The target is a DUF222 domain-containing protein from Halobacteria.

Target sequence: MTVDTGEAPITGAVVERVAQGVDPTPSAIADALLALNAELIGRHGELERRAVHVTVDGTRAYRVGRDEWAALLDDFDFDESTAAALRLAHTEQARLLFATAVGADDRFTSDEAGVVVGIDTAEQF

Starting minibinder sequence: SAYDELTKTQRQILMALLRYLKKKVEETPVEELDELFERFLRFVEKRGWDNPGMMEIYREYFRRLKEEKKAQQ

All structures and changes in binding described here are computational predictions, not experimental observations.

## Step 1: F40R

The swap F40R, in the binder's second helix, greatly reduces predicted binding. F40 originally rests against target F125, whereas the arginine variant cannot be placed reliably on the target. Trading an aromatic contact for a charged group may be too costly in this sequence. The starting design remains the parent, the best design so far and the basis for the next swap.

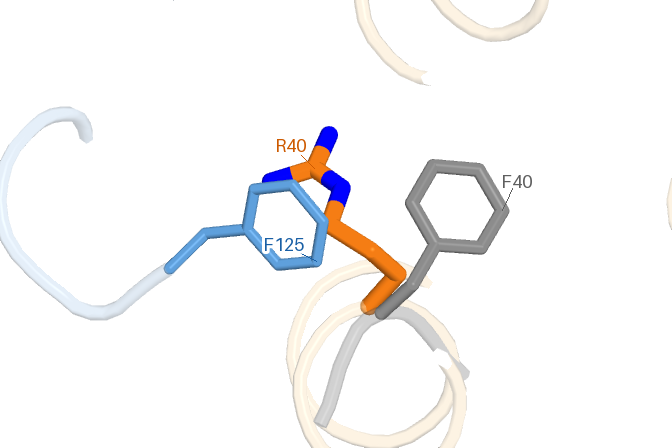
F40R beside target F125, with the variant overlaid on the parent's pose, the old side chain in gray, the new in orange and the target residue in blue. These views use one predicted model apiece and draw its polar contacts as dashes; the discussion ignores those that don't recur across predictions.

## Step 2: Y20Q and K24M

With Y20Q and K24M together in the first helix, the design is predicted to bind far worse. Both original residues touch target F125, and Y20 also meets target G42. The variant has no dependable binding mode. Disturbed packing around F125 is a possible cause, but the two swaps cannot be separated, and both are dropped.

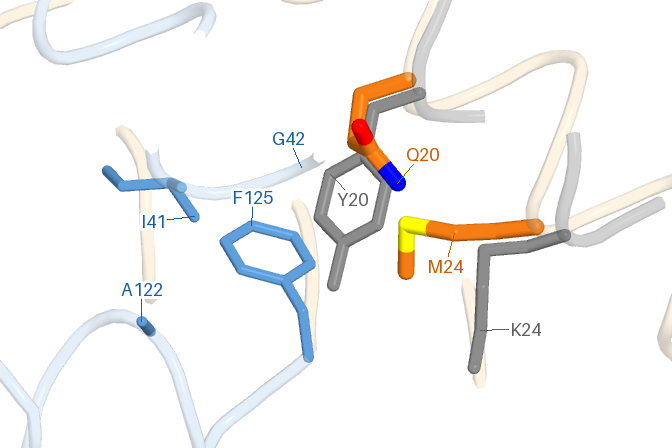
Y20Q and K24M near target I41, G42, A122 and F125.

## Step 3: Y20N

Y20N alone is expected to enhance affinity and is carried forward. Asparagine gives up the tyrosine's contact with target F125, stays against G42 and forms a hydrogen bond to the backbone of A38. A short polar side chain plausibly suits this patch, where small target residues leave the backbone accessible. The gain comes even though binder L36 leaves F125, and binder K23 loses its salt bridge to target E46 and approaches target R43.

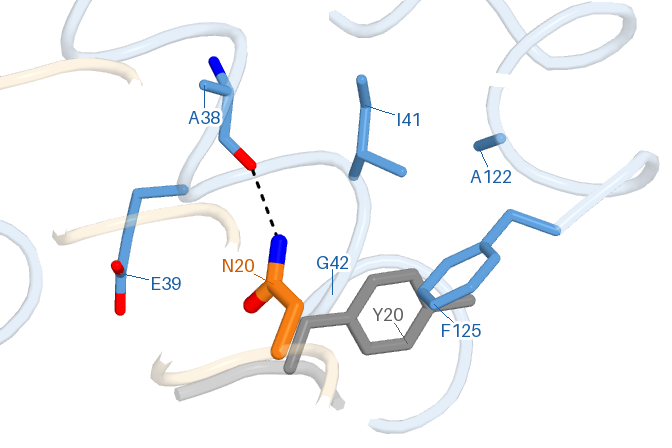
Y20N with target A38, G42, F125 and their neighbours.

## Step 4: A16K

Predicted binding is sharply reduced by A16K, in the first helix, so alanine stays. Its methyl group sits against target A38 and E39, and with lysine no convincing complex emerges. Although lysine could in principle pair with E39, there is probably too little room for it.

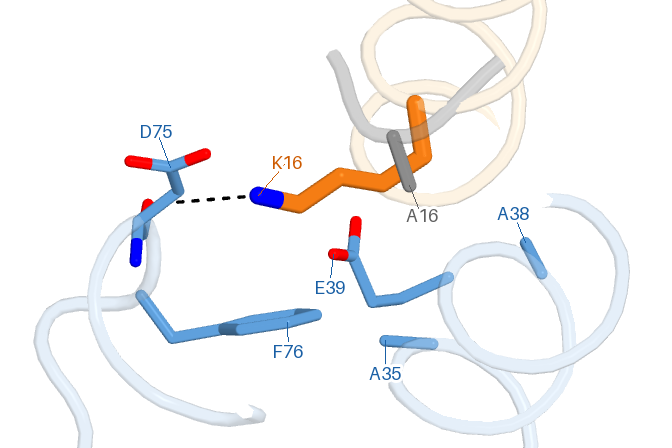
A16K facing target A35, A38, E39, D75 and F76.

## Step 5: R19K

The conservative first-helix swap R19K is predicted to bind worse and is set aside. Lysine preserves the salt bridges to target E39 and D75, but loses arginine's packing against D75 and lies near the positive target R43. New contacts from binder Q12 to target F76 and binder K23 to the target G42 backbone do not compensate. Arginine's broad, flat end group seems to offer something beyond charge.

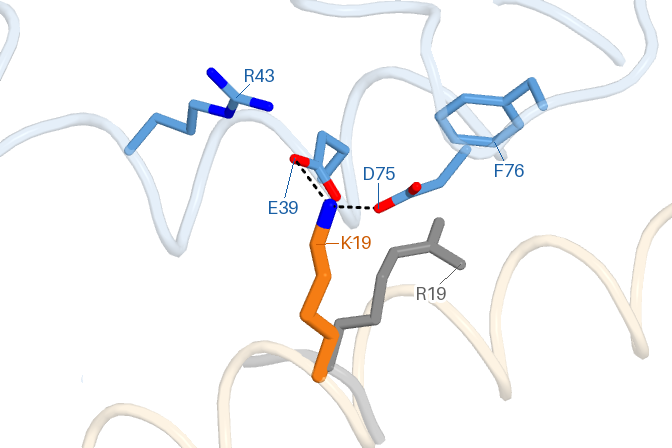
R19K among target E39, R43, D75 and F76.

## Step 6: T9Y

T9Y, early in the first helix, is expected to reduce affinity substantially. Threonine touches target D31, and tyrosine keeps that contact while also reaching L34. These contacts do not explain the loss, and the parent retains T9.

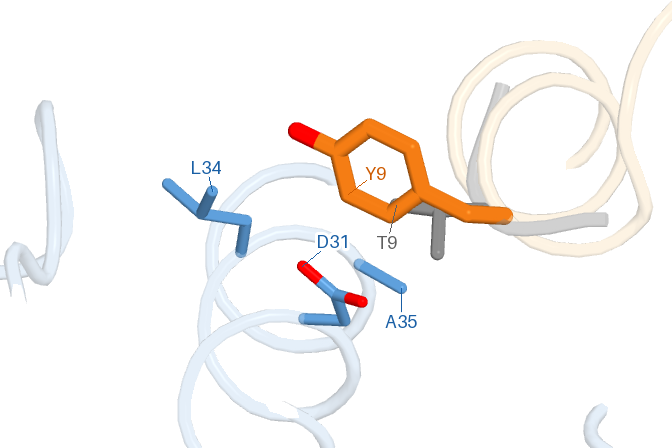
T9Y next to target D31, L34 and A35.

## Step 7: N20R

N20R reduces predicted binding and is not kept. Arginine still meets target G42, and it both lies against F125 and hydrogen bonds to that residue's backbone, but the bond to target A38 disappears. Binder L36 regains F125, while binder R47 parts from target E7. The longer side chain may seat the binder less favorably than asparagine does.

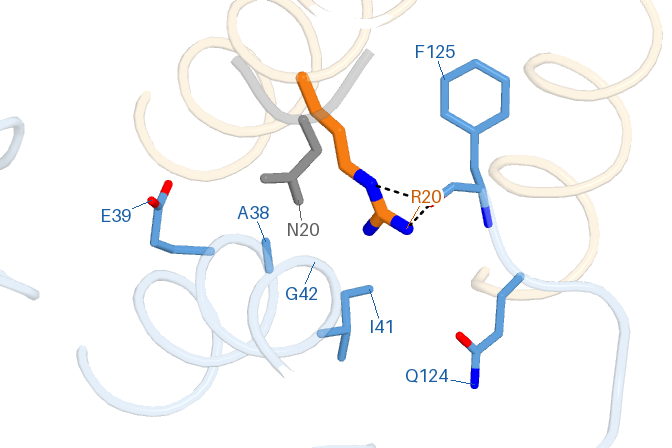
N20R with target A38, G42, Q124, F125 and nearby residues.

## Step 8: R19Y

The R19Y variant is predicted to bind much worse, and R19 is retained. Tyrosine cannot reproduce the salt bridges to target E39 and D75, and the binder's placement becomes uncertain. Together with the lysine result, this suggests that the acidic pair favors both the charge and the shape of arginine.

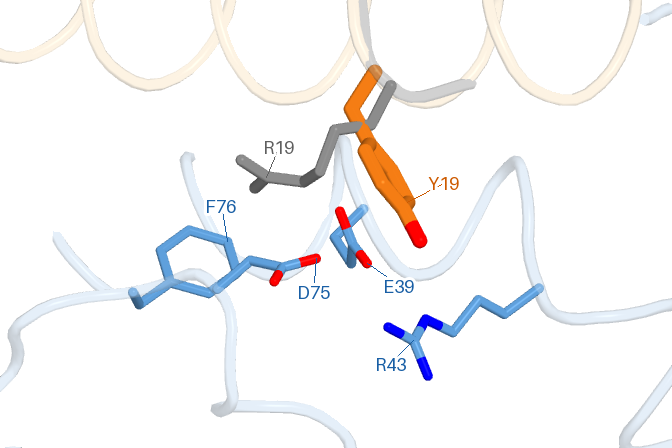
R19Y opposite target E39, R43, D75 and F76.

## Step 9: Q12Y

A large reduction in predicted binding follows Q12Y, in the first helix. Glutamine contacts target A35 and F78. Tyrosine adds packing with F76 and D77, along with hydrogen bonds to the side chain and backbone of D77. The richer contacts leave the result unexplained, although the ring's bulk may be hard to accommodate. The swap is discarded.

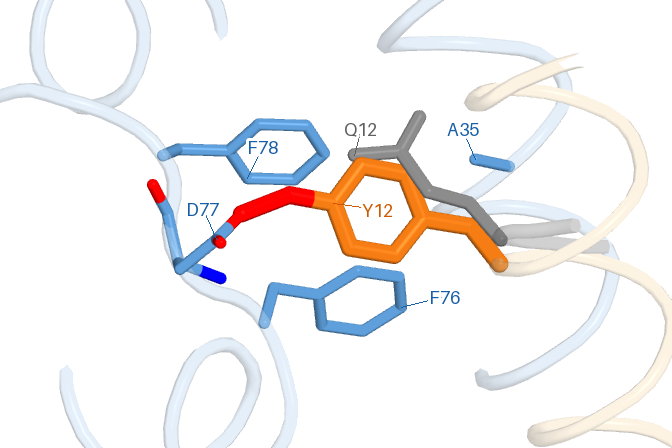
Q12Y against target A35, F76, D77 and F78.

## Step 10: N20M

N20M is expected to reduce affinity, so the parent stands. Methionine lies against target I41, G42 and F125, but cannot donate asparagine's hydrogen bond to A38. Elsewhere, binder Q12 bonds to target D77, and binder K23 and L36 recover target E46 and F125, respectively. As with arginine, greater reach does not pay, which points to a preference for a compact residue here.

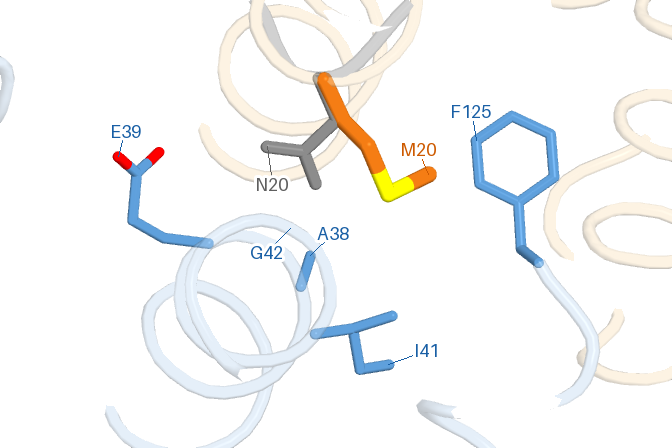
N20M alongside target A38, E39, I41, G42 and F125.

## Step 11: K23T

Predicted binding is essentially unchanged by K23T, late in the first helix. Lysine sits near the like charge of target R43, whereas threonine makes no lasting contact with the target. Any repulsion relieved is apparently minor, and the swap is not adopted.

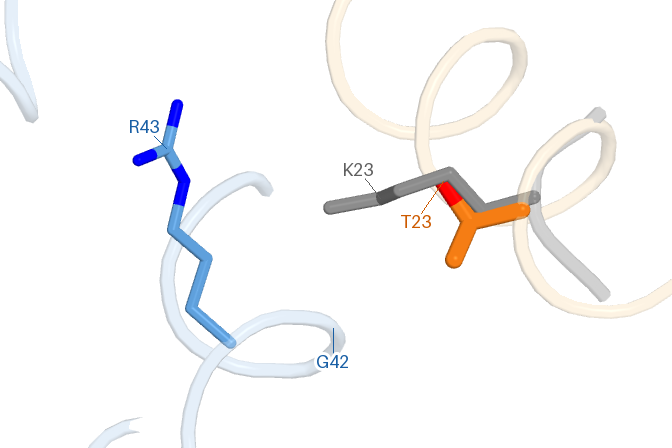
K23T near target G42 and R43.

## Step 12: A16Y

With A16Y, the design is predicted to bind far worse, and alanine is again kept. The close fit against target A38 and E39 gives way to a complex with no well-defined arrangement. Lysine and tyrosine differ in chemistry but share this outcome, so size is the likely obstacle.

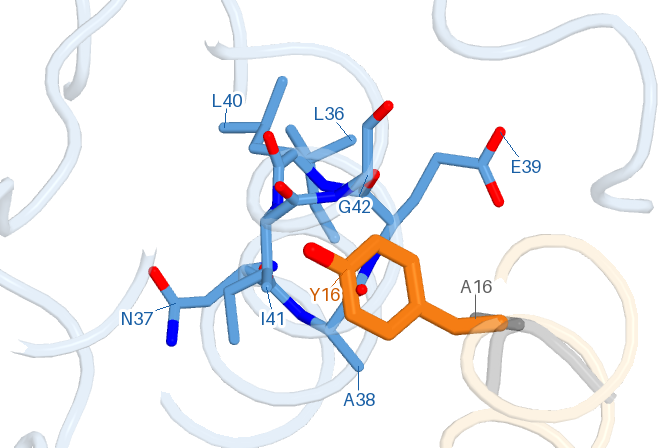
A16Y overlaid on the parent's pose, beside target residues L36 to G42.

## Step 13: F40R

F40R, now made in the parent carrying N20, improves predicted binding and gives a new parent. Arginine lies against target F125 as phenylalanine did, perhaps helped by the attraction between a cation and an aromatic ring. Binder L17 gains contact with F125 as binder K24 loses it. Binder I13 leaves target A35, and N20 loses its bond to target A38, so that bond appears dispensable here.

The same swap greatly reduces predicted binding in step 1, where the only difference is tyrosine at binder position 20. The smaller asparagine may leave room for arginine to settle around F125.

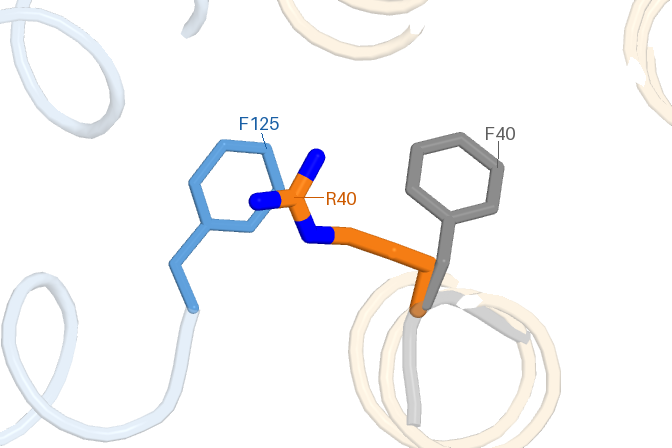
F40R next to target F125.

## Step 14: Q12D and N51A

Q12D, in the first helix, and N51A, in a loop, together are expected to enhance affinity, and both are carried forward. D12 keeps glutamine's contact with target A35 and adds F76. It lies near the like charge of target D77, but binder K8 now forms a salt bridge to D77, which may offset the repulsion. Position 51 has no persistent target contact before or after. Although the visible changes surround position 12, neither swap can be credited alone.

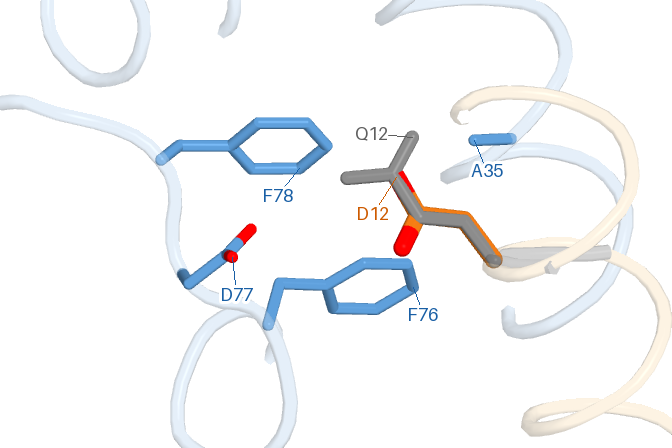
Q12D beside target A35, F76, D77 and F78.

## Step 15: V44L

V44L, in the second helix, leaves predicted binding about the same and is not retained. Neither valine nor leucine engages the target consistently. Binder R47 gains a hydrogen bond to target N37, without evident benefit.

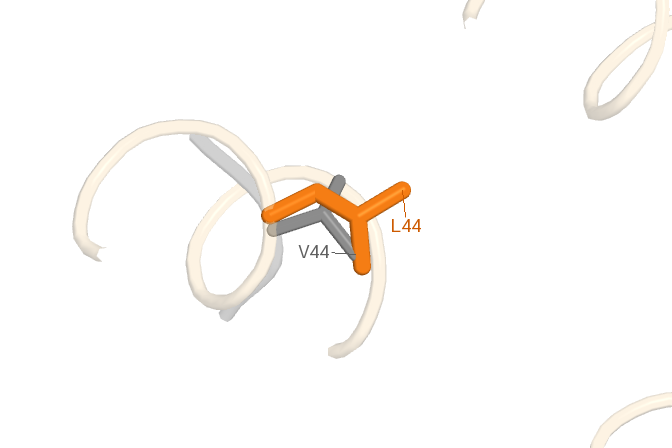
V44L, with no target residue close enough to be drawn.

## Step 16: I13H and R47M

Combining I13H in the first helix with R47M in the second strongly reduces predicted binding. In the parent, I13 rests on target A38, while R47 lies against target E7 and T121, forming a salt bridge to the former and a hydrogen bond to the latter. The variant cannot be positioned with confidence. Histidine brings polarity to a nonpolar contact, and methionine cannot make arginine's polar interactions, so either or both may be responsible. Neither is kept.

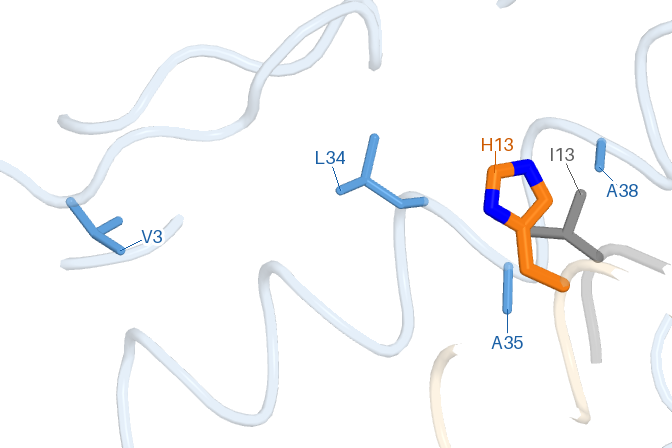
I13H near target V3, L34, A35 and A38.

## Step 17: E45K

The charge reversal E45K, in the second helix, has no appreciable effect on predicted binding. Neither side chain holds a contact with the target, which probably accounts for the tolerance. The parent stays as it is.

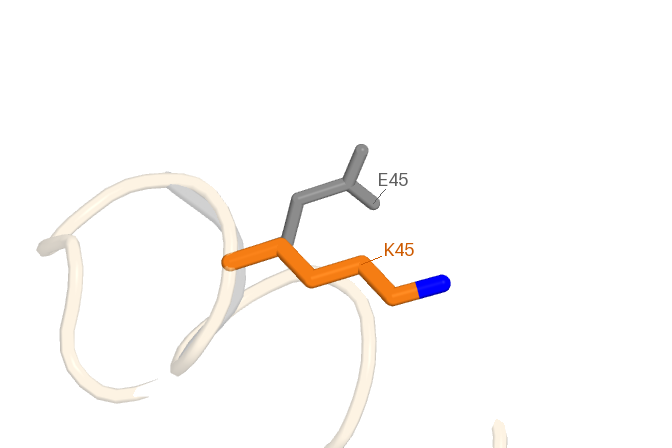
E45K, with no target residue within drawing range.

## The resulting design

The best design is that of step 14. It carries Q12D, Y20N, F40R and N51A, has a confidently modelled interface, and is predicted to bind far better than the starting minibinder.

Final sequence: SAYDELTKTQRDILMALLRNLKKKVEETPVEELDELFERRLRFVEKRGWDAPGMMEIYREYFRRLKEEKKAQQ

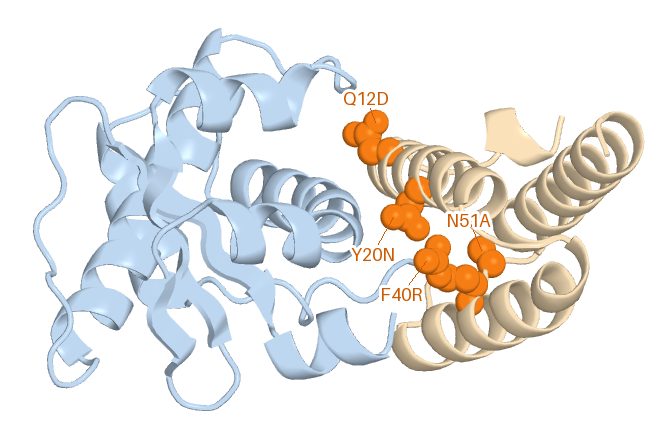
The final complex, with the target in pale blue, the binder in pale orange and side chains that differ from the start as orange spheres.

## What the target favors

The predictions favor a binder that covers the target's nonpolar A38, I41 and F125 and pairs with the surrounding acidic residues. Binder I13, A16 and W49 cover A38, F43 and W49 meet I41, and L17, N20, R40 and F43 gather around F125. Salt bridges join binder R19 to target E39 and D75, binder R47 to target E7, and binder K8 to target D77.

Among the side chains tried, the preferred ones are a small alanine at binder position 16, arginine at 19 and a compact asparagine at 20. Arginine at 40 is favored alongside N20, but not Y20. Aspartate at 12 is supported only in combination with A51, and I13 and R47 are best preserved, though they are tested only as a pair. Positions 23, 44 and 45 tolerate the swaps made there.

The predictions argue against bulky residues at 16, tyrosine at 9, 12 or 19, and long side chains at 20. Against this target, enlarging a side chain to reach more of the surface repeatedly lowers expected affinity, even when it adds contacts.